The target is a Uma2 family endonuclease from Streptomyces.

Target sequence: MSVAEEHTGVITQDDFEELARVGYRIHEAIRLEFVNGKIGVKKLPDGDHGRMIIRLAQKCLQQTQGLWLHQGQGLRVGPYRSGNAIPDAVLAPDDAFEGQSDWPEPDAVLMVVEVTSWDSDTNQRDRIDKPRAYAETGIPVYLLVDRDNHELRVHWGPANGSTS

Starting nanobody, numbered sequentially along its chain: QVQLQESGGGLVQPGGSLRLSCIASGRTSKIILMGWFRQVPGKERTFVSGIIVVFDLIYYVNSVKGRFTISRDRAKNTVYLQMNSLKPEDTAVYYCAAYTTSERPMYWGQGTQVTVSS

Structure prediction before any mutation:
């Protein structure tokens, strides 16, 4: 154990955001998240995942005006907005993120959509940590499309978190 | 602003059926999600069924799946919950809820009592 352990063992949000920016610059497929104090890699979607998101986006455009299902949009999340997540999709006004940083505040977000993957190593983040972070952010609705169990889970508004 | 008015509650025997209605008025074009919650005295409201209007998707909690059917009449701004094969554990006050794009995102009706007893 070195004297520097306290100095090097804590990743700040500013440190994370710089790391994420550099990682993306090295390879644009590198997408990092910072949830519950842990850095995670956002996995690339497979074709079925992408098709689900596109179908939801098409329905959104057919059913509403002025709302967009934004893809690949990073957000500051969690208590004190100290975490960083990249939802599979974000329902918000079409201009909600215009001119914003890579990690805008989530105030205009109406709903977050996550589609689970077949890979179990993201299970804790997708099913527990991210829904909790979104609820703590005050994002009113969280929609989980659970491909593994063929289920749809909805977390509503101020009742948040553990109720669905 | 959105106002919600429920009706259709009542007393039924186990195995019976009821149909709840929720009429929405006001700025109903702002509704993005609509549904039903229920509450047993002393417990929190729990989700029952909903329509995600922006995606045209229907969702049910597992305990009512196959027994309850949610539907919407867009012309009447009305959401229905057809409750079949009712059980004593379905006894609760049922609330209609709407989630909107407005500054106050969540609206609730006054509730309608459903009682299932033998």
């Amino acid at each position: 154990m070195s004297v520097a352990e306290e100095h090097t063992g804590v990743i700040t949000q500013d440190d994370f955001e710089e790391l994420a920016r550099v990682g993306y610059r090295i390879h644009e497929a590198i997408r990092l998240e910072f949830v519950n104090g842990k850095i995670g890699v956002k996995k690339l979607p497979d074709g079925d995942h992408g098709r689900m998101i596109i179908r939801l986006a098409q329905k959104c455009l057919q059913q509403t005006q002025g709302l967009w299902l934004h893809q690949g949009q990073g957000l500051r999340v969690g208590p004190y907005r100290s975490g960083n997540a990249i939802p599979d999709a974000v329902l918000a006004p079409d201009d909600a993120f215009e001119g914003q940083s890579d990690w805008p505040e989530p105030d205009a977000v109406l709903m977050v959509v996550e589609v689970t993957s077949w890979d179990s190593d993201t299970n804790q983040r997708d099913r527990i940590d991210k829904p909790r972070a979104y609820a703590e952010t005050g994002i009113p609705v969280y929609l989980l499309v659970d491909r593994d169990n063929h289920e749809l889970r909805v977390h509503w508004g101020p009742a948040n978190g553990s109720t669905s | 602003q959105v106002q919600l008015q429920e009706s259709g509650g009542g007393l039924v025997q186990p195995g019976g059926s009821l149909r709840l209605s929720c009429i929405a008025s006001g700025r109903t074009s702002k509704i993005i999600l609509m549904g039903w919650f229920r509450q047993v005295p002393g417990k929190e409201r729990t989700f029952v069924s909903g329509i995600i209007v922006v995606f045209d998707l229907i969702y049910y909690v597992n305990s009512v799946k196959g027994r309850f059917t949610i539907s919407r009449d867009r012309a009447k701004n009305t959401v229905y919950l057809q409750m079949n094969s009712l059980k004593p554990e379905d006894t609760a006050v049922y609330y209609c809820a709407a989630y909107t794009t407005s500054e106050r995102p969540m609206y609730w009706g006054q509730g309608t009592q459903v009682t299932v007893s033998s």

All structures and binding outcomes here are computational predictions, and none has been measured.

## Mutant 1

What does V54P do in the nanobody's CDR2 loop?

Prediction: It is expected to hurt binding badly. Val54 rests against target Thr64 and Leu91, and its backbone hydrogen-bonds to that of target Cys60. The mutant has no reliable bound pose. Proline lacks an amide hydrogen and restricts the backbone, so it may disrupt this pairing.

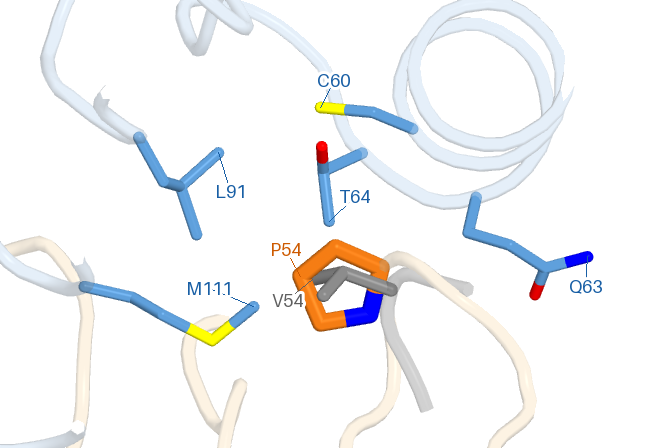
V54P near Cys60, Thr64 and Leu91, with the old side chain gray, the new one orange and target residues blue. Here and below, any dashes link polar atoms that lie close in one sampled model; the discussion ignores those that don't recur across predictions.

## Mutant 2

How does L57K, also in CDR2, fare?

Prediction: This mutation is expected to hurt greatly. Leu57 only grazes target Leu56 and Leu152, yet with lysine the nanobody cannot be placed with confidence. A charge beside those nonpolar side chains is probably costly.

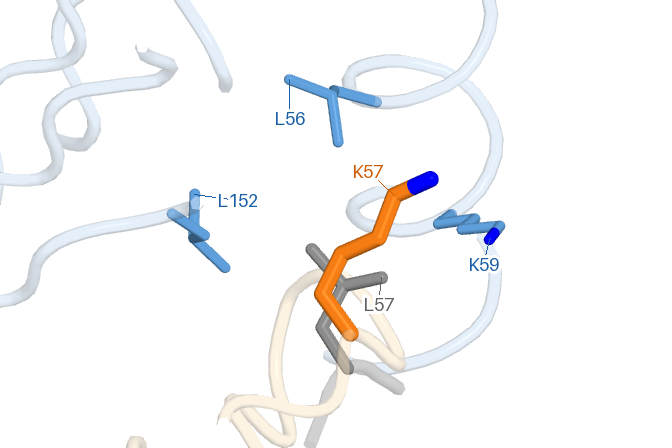
L57K beside target Leu56, Lys59 and Leu152.

## Mutant 3

What if Y59N+Y99D replaces tyrosines in CDR2 and CDR3?

Prediction: Binding is expected to stay about the same. Tyr59 lies along the target strand from Leu152 to Val154, while Asn59 keeps Val154 and hydrogen-bonds to the Leu152 backbone. Asp99 trades target Pro140 and Val141 for Trp156, and binder Met106 and Trp108 reach target Gly157 and Pro158, respectively. Gains may offset losses, and the starting nanobody remains the best design so far.

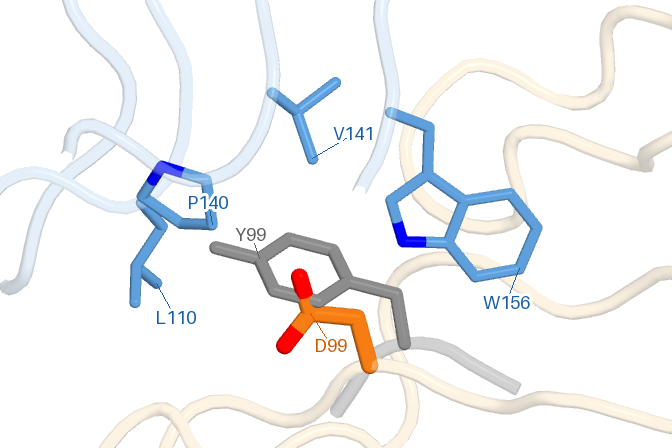
Y99D with target Leu110, Pro140, Val141 and Trp156.

## Mutant 4

What follows from V54R+F55L+D56E, which changes consecutive CDR2 residues?

Prediction: The combination is expected to hurt severely, leaving no dependable pose. Phe55 normally fills a hydrophobic pocket of target Leu56, Cys60, Leu69, Met111, Val113 and Leu143, while Asp56 brushes target Lys59. Leucine may underfill the pocket and arginine may crowd Val54's site, but their effects cannot be separated.

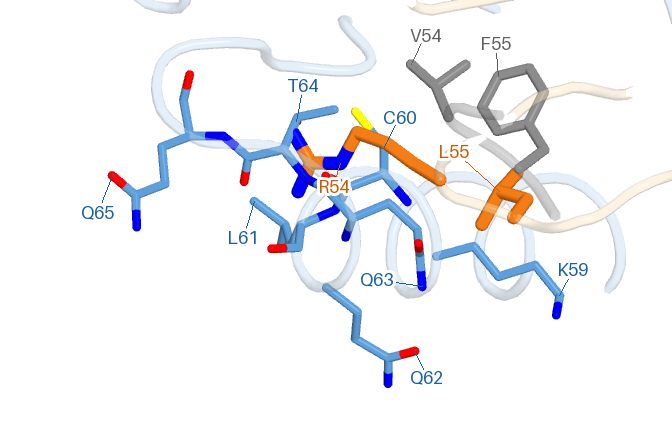
F55L and V54R laid onto the earlier design's pose, near target Lys59, Cys60, Gln63 and Thr64.

## Mutant 5

How about F55K alone?

Prediction: Lysine is expected to hurt a great deal. Phe55's seat between the target's helix and strands gives way to an uncertain pose. Burying a charged amine in that oily pocket would likely strip away its water with little compensation.

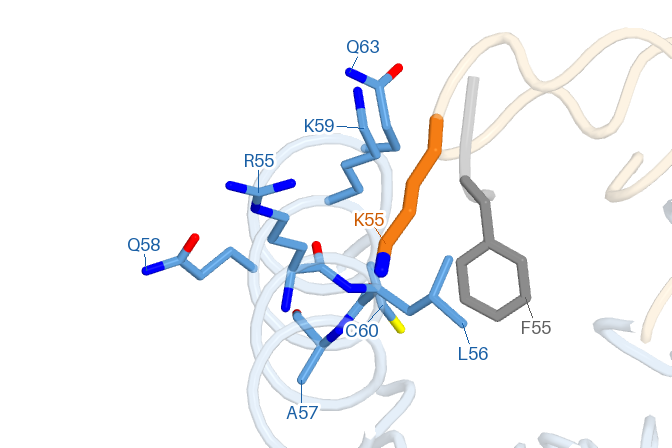
F55K laid onto the earlier design's pose, near target Leu56, Lys59 and Cys60.

## Mutant 6

What does L33F+G35S+F55M do across CDR1 and CDR2?

Prediction: It is expected to hurt sharply, and no convincing complex emerges. Beforehand, Leu33 meets target Val141 and Trp156, and Gly35 just reaches that tryptophan. Larger residues could crowd it, and flexible methionine may replace Phe55's flat ring poorly, though no single mutation can be blamed.

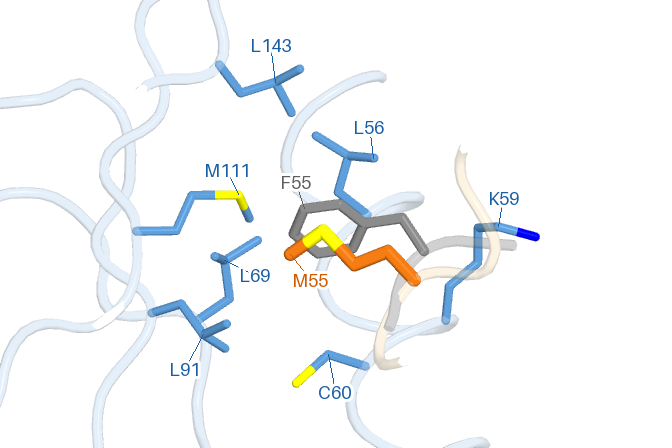
F55M among target Leu56, Cys60, Leu69, Met111 and Leu143.

## Mutant 7

What is the effect of K30S in CDR1?

Prediction: It is expected to help. Neither lysine nor the smaller, neutral serine holds a lasting contact with the target, so the contacts do not explain the gain. K30S is carried forward in the best design so far.

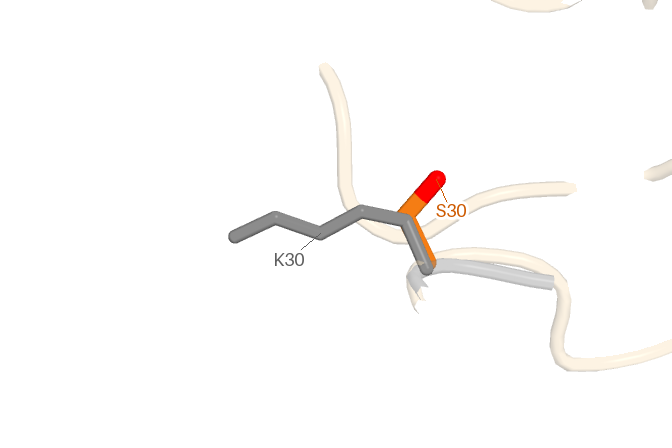
K30S, with no target residue close enough to be drawn.

## Mutant 8

How does the aromatic swap F55W fare?

Prediction: Tryptophan is expected to hurt heavily. Where Phe55 nestles among target residues such as Leu69, Met111 and Val113, the mutant finds no trustworthy fit. Its larger ring system may be too bulky, suggesting that the pocket selects for shape as well as hydrophobicity.

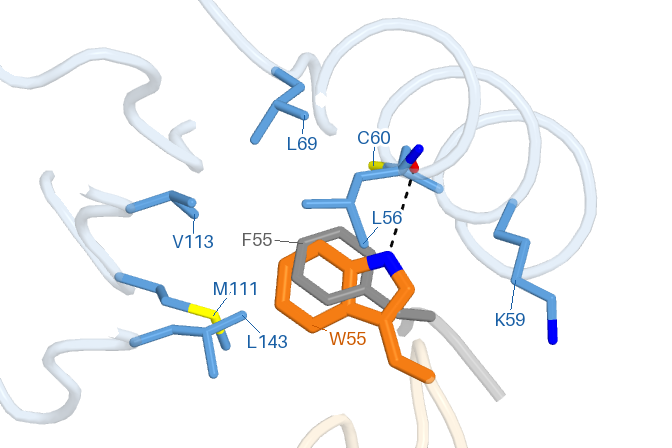
F55W among target Leu56, Leu69, Met111, Val113 and Leu143.

## Mutant 9

What happens with L33I+M34S in CDR1?

Prediction: The pair is expected to help, and both join K30S in the best design so far. Ile33 keeps target Val141 and Trp156 and adds Met111, while Ser34 gives up methionine's faint touch on target Trp156. Elsewhere, binder Ile32 meets target Leu110, binder Phe47 meets target Val154, and binder Tyr99 hydrogen-bonds to the Leu110 backbone. Together the mutations may settle the nanobody more snugly on these hydrophobic strands.

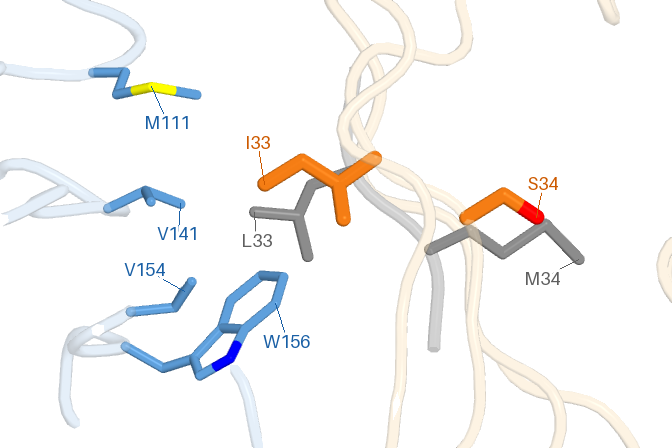
L33I+M34S with target Met111, Val141, Val154 and Trp156.

## Mutant 10

What does R104K+M106D do in CDR3?

Prediction: It is expected to hurt. Position 104 makes no stable contact with either side chain. Met106 lies against target Trp156 and Asn160, whereas Asp106 only skims Trp156 and Pro158. Binder Ala97 gains contact with target Trp156, but that may not replace methionine's packing in this version of the loop.

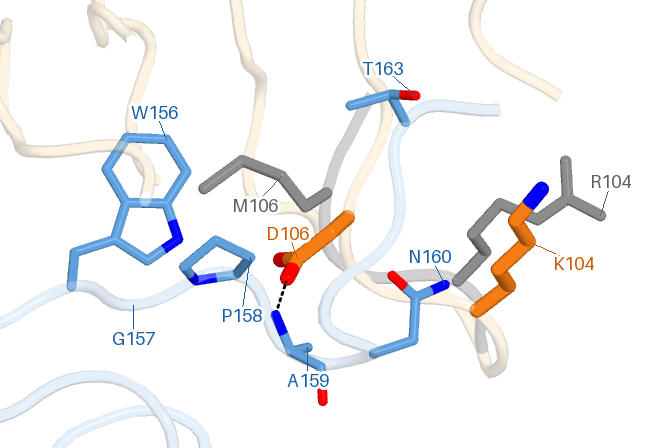
R104K+M106D with target Trp156, Pro158 and Asn160.

## Mutant 11

How does CDR3 respond to Y99F+T101S+M106I?

Prediction: These mutations are expected to hurt substantially. Phe99 retains target Pro140, Val141 and Trp156 but loses tyrosine's hydrogen bond and packing with Leu110. Position 101 shifts from target Leu67 to Leu110, Ile106 lets go of the target, and binder Phe47 loses target Val154. The losses plausibly add up.

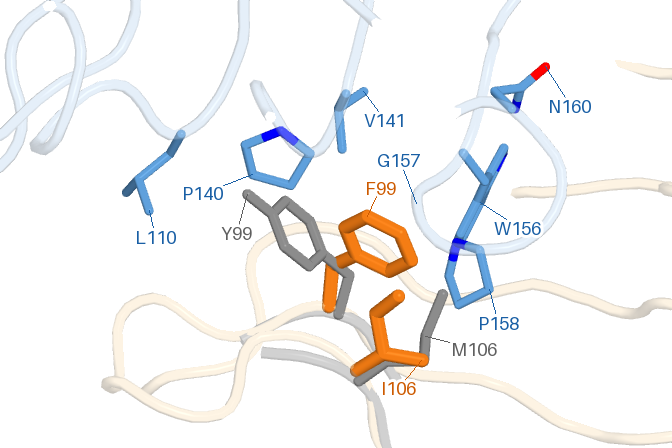
Y99F and M106I with target Leu110, Pro140, Val141, Trp156 and Asn160.

## Mutant 12

What comes of V53I, which adds one carbon in CDR2?

Prediction: Isoleucine is expected to hurt. Both side chains merely graze target Gln63, but binder Phe47 loses target Val154, and binder Tyr99 loses its hydrogen bond and packing with target Leu110. The extra bulk may shift how the whole nanobody sits.

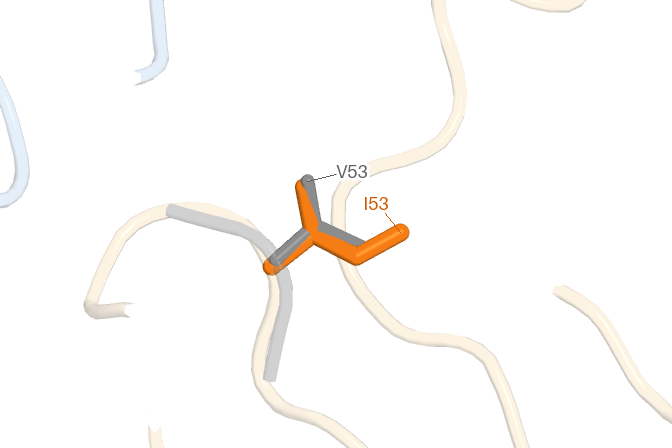
V53I, with no target residue near enough to be shown.

## Mutant 13

What if CDR2 carries I52R+V53A+D56S?

Prediction: This set is expected to hurt badly, and the bound position becomes uncertain. Previously, Ile52 leans on target Leu143, Val53 brushes target Gln63, and Asp56 brushes target Lys59 and Gln63. Arginine facing a hydrophobic strand is a plausible cause, though it is not tested alone.

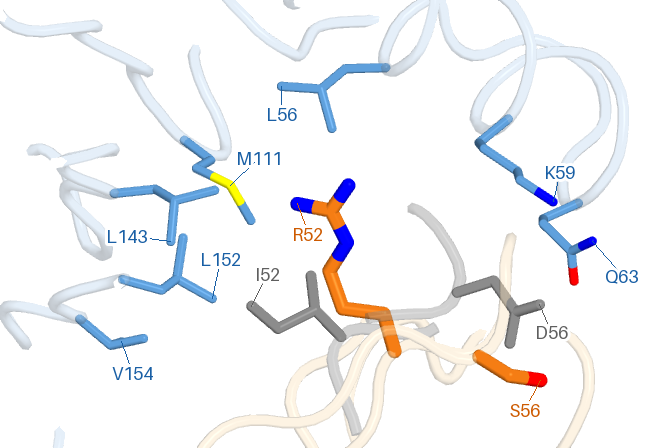
I52R and D56S laid onto the earlier design's pose, near target Lys59, Gln63 and Leu143.

## Mutant 14

How does T101S+R104K in CDR3 fare?

Prediction: The pair is expected to hurt. Ser101 touches target Leu110 where threonine touched Leu67, and position 104 still has no steady partner. Binder Tyr99 stops packing against target Leu110, and binder Phe47 parts from target Val154, so the cost may be indirect.

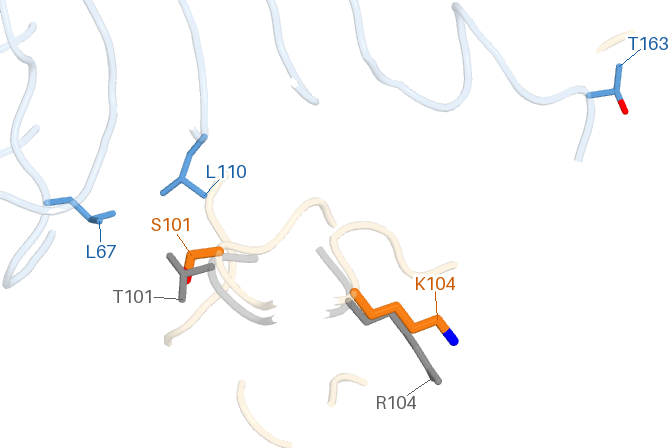
T101S+R104K with target Leu67, Leu110 and Thr163.

## Mutant 15

What does F55L+L57I+Y59G do to CDR2?

Prediction: It is expected to hurt greatly. Leu55 keeps target Leu56, Cys60 and Met111 but no longer reaches Leu69, Val113 or Leu143. Ile57 moves from target Leu152 to Leu56 and Leu143, and Gly59 gives up nearly all of tyrosine's contact with target Leu152 and Val154. Target Met111 gains binder Ile52 but loses binder Ile33. A partly empty pocket and an uncovered strand could both contribute.

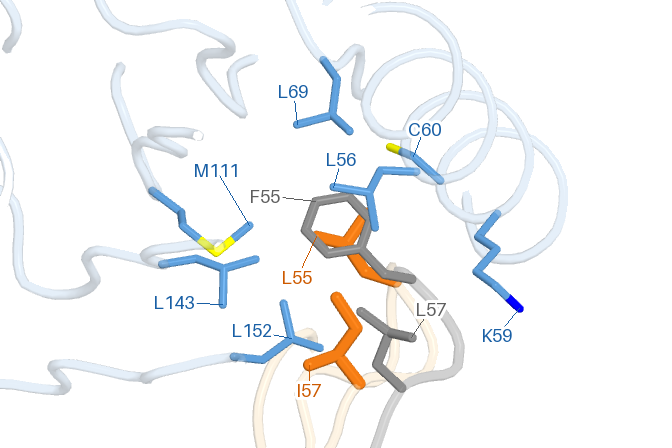
F55L and L57I with target Leu56, Leu69, Met111, Leu143 and Leu152.

## Mutant 16

What happens when V54I+T101M enlarges residues in CDR2 and CDR3?

Prediction: Together they are expected to hurt severely. Ile54 keeps the backbone bond to target Cys60 and the contact with Leu91, but loses Thr64. Met101 holds target Leu67 and adds Leu110, while binder Phe47 loses target Val154. Either larger side chain might disturb the overall fit.

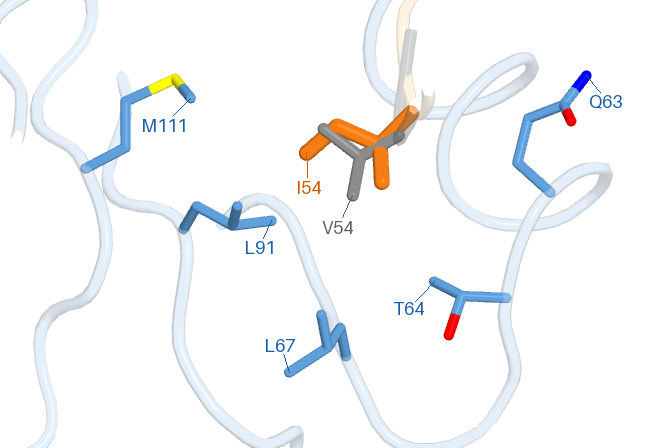
V54I with target Gln63, Thr64, Leu67 and Leu91.

## Mutant 17

What is the effect of Y99L+T101S+M106D in CDR3?

Prediction: The combination is expected to help, and all three mutations are kept. Leu99 retains target Pro140 and Trp156 but releases Leu110 and Val141. Ser101 stays on target Leu67, and Asp106 leaves target Trp156 and Asn160 to skim Ala159. Binder Ala97 gains target Trp156, while binder Ile33 loses target Met111 and Val141, and binder Ile52 loses target Leu143.

These changes, mostly losses, do not explain the gain. T101S and M106D both appeared in poorer mutants, so their effects may depend on the mutations that accompany them.

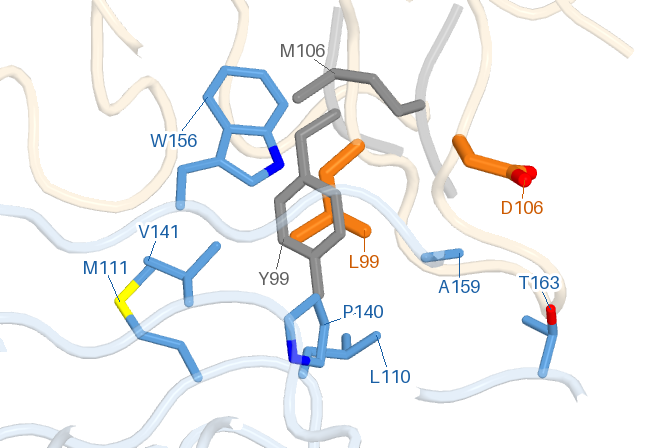
Y99L and M106D with target Leu110, Pro140, Trp156 and Ala159.

## The final design

The best design overall carries K30S+L33I+M34S+Y99L+T101S+M106D. It is predicted to bind far better than the starting nanobody, with a confidently modelled interface.

Final sequence: QVQLQESGGGLVQPGGSLRLSCIASGRTSSIIISGWFRQVPGKERTFVSGIIVVFDLIYYVNSVKGRFTISRDRAKNTVYLQMNSLKPEDTAVYYCAALTSSERPDYWGQGTQVTVSS

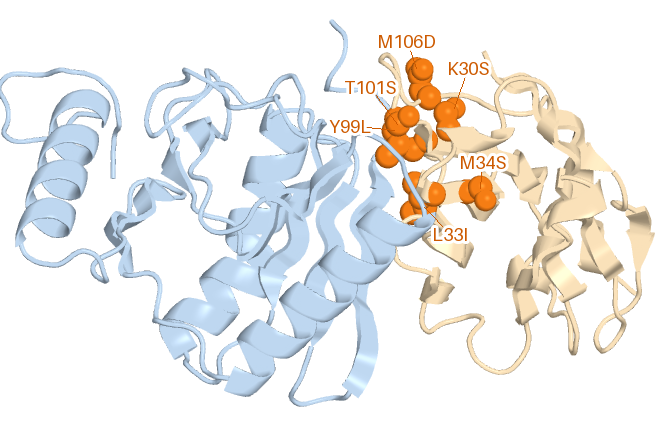
The final complex, with the target pale blue, the binder pale orange and side chains that differ from the start as orange spheres.

## What this target wants

The predictions favor a mostly hydrophobic surface anchored by CDR2. Binder Phe55 fills the pocket of target Leu56, Leu69, Met111, Val113 and Leu143, while compact Val54 pairs its backbone with target Cys60. Every mutant altering either position is expected to hurt greatly. Nearby, binder Asp56 forms a salt bridge with target Lys59, and binder Leu57 and Tyr59 cover the target strand from Leu152 to Val154, although Asn59 is tolerated alongside Y99D.

Target Trp156 is the other hub, surrounded by the binder's aromatic Phe37 and Phe47 and aliphatic Ile33, Ala97 and Leu99. Phe47 also reaches target Val154, a contact lost in several poorer mutants. Binder Ile32, Ser101 and Trp108 add contacts with target Leu110, Leu67 and Pro158, respectively.

The predictions also favor serine at binder position 30, Ile33 with Ser34, and Leu99, Ser101 and Asp106 as a set. They argue against proline at 54, lysine at 55 or 57, extra bulk at 53 or 55 and, less certainly, arginine at 52 or 54 and smaller replacements for Phe55.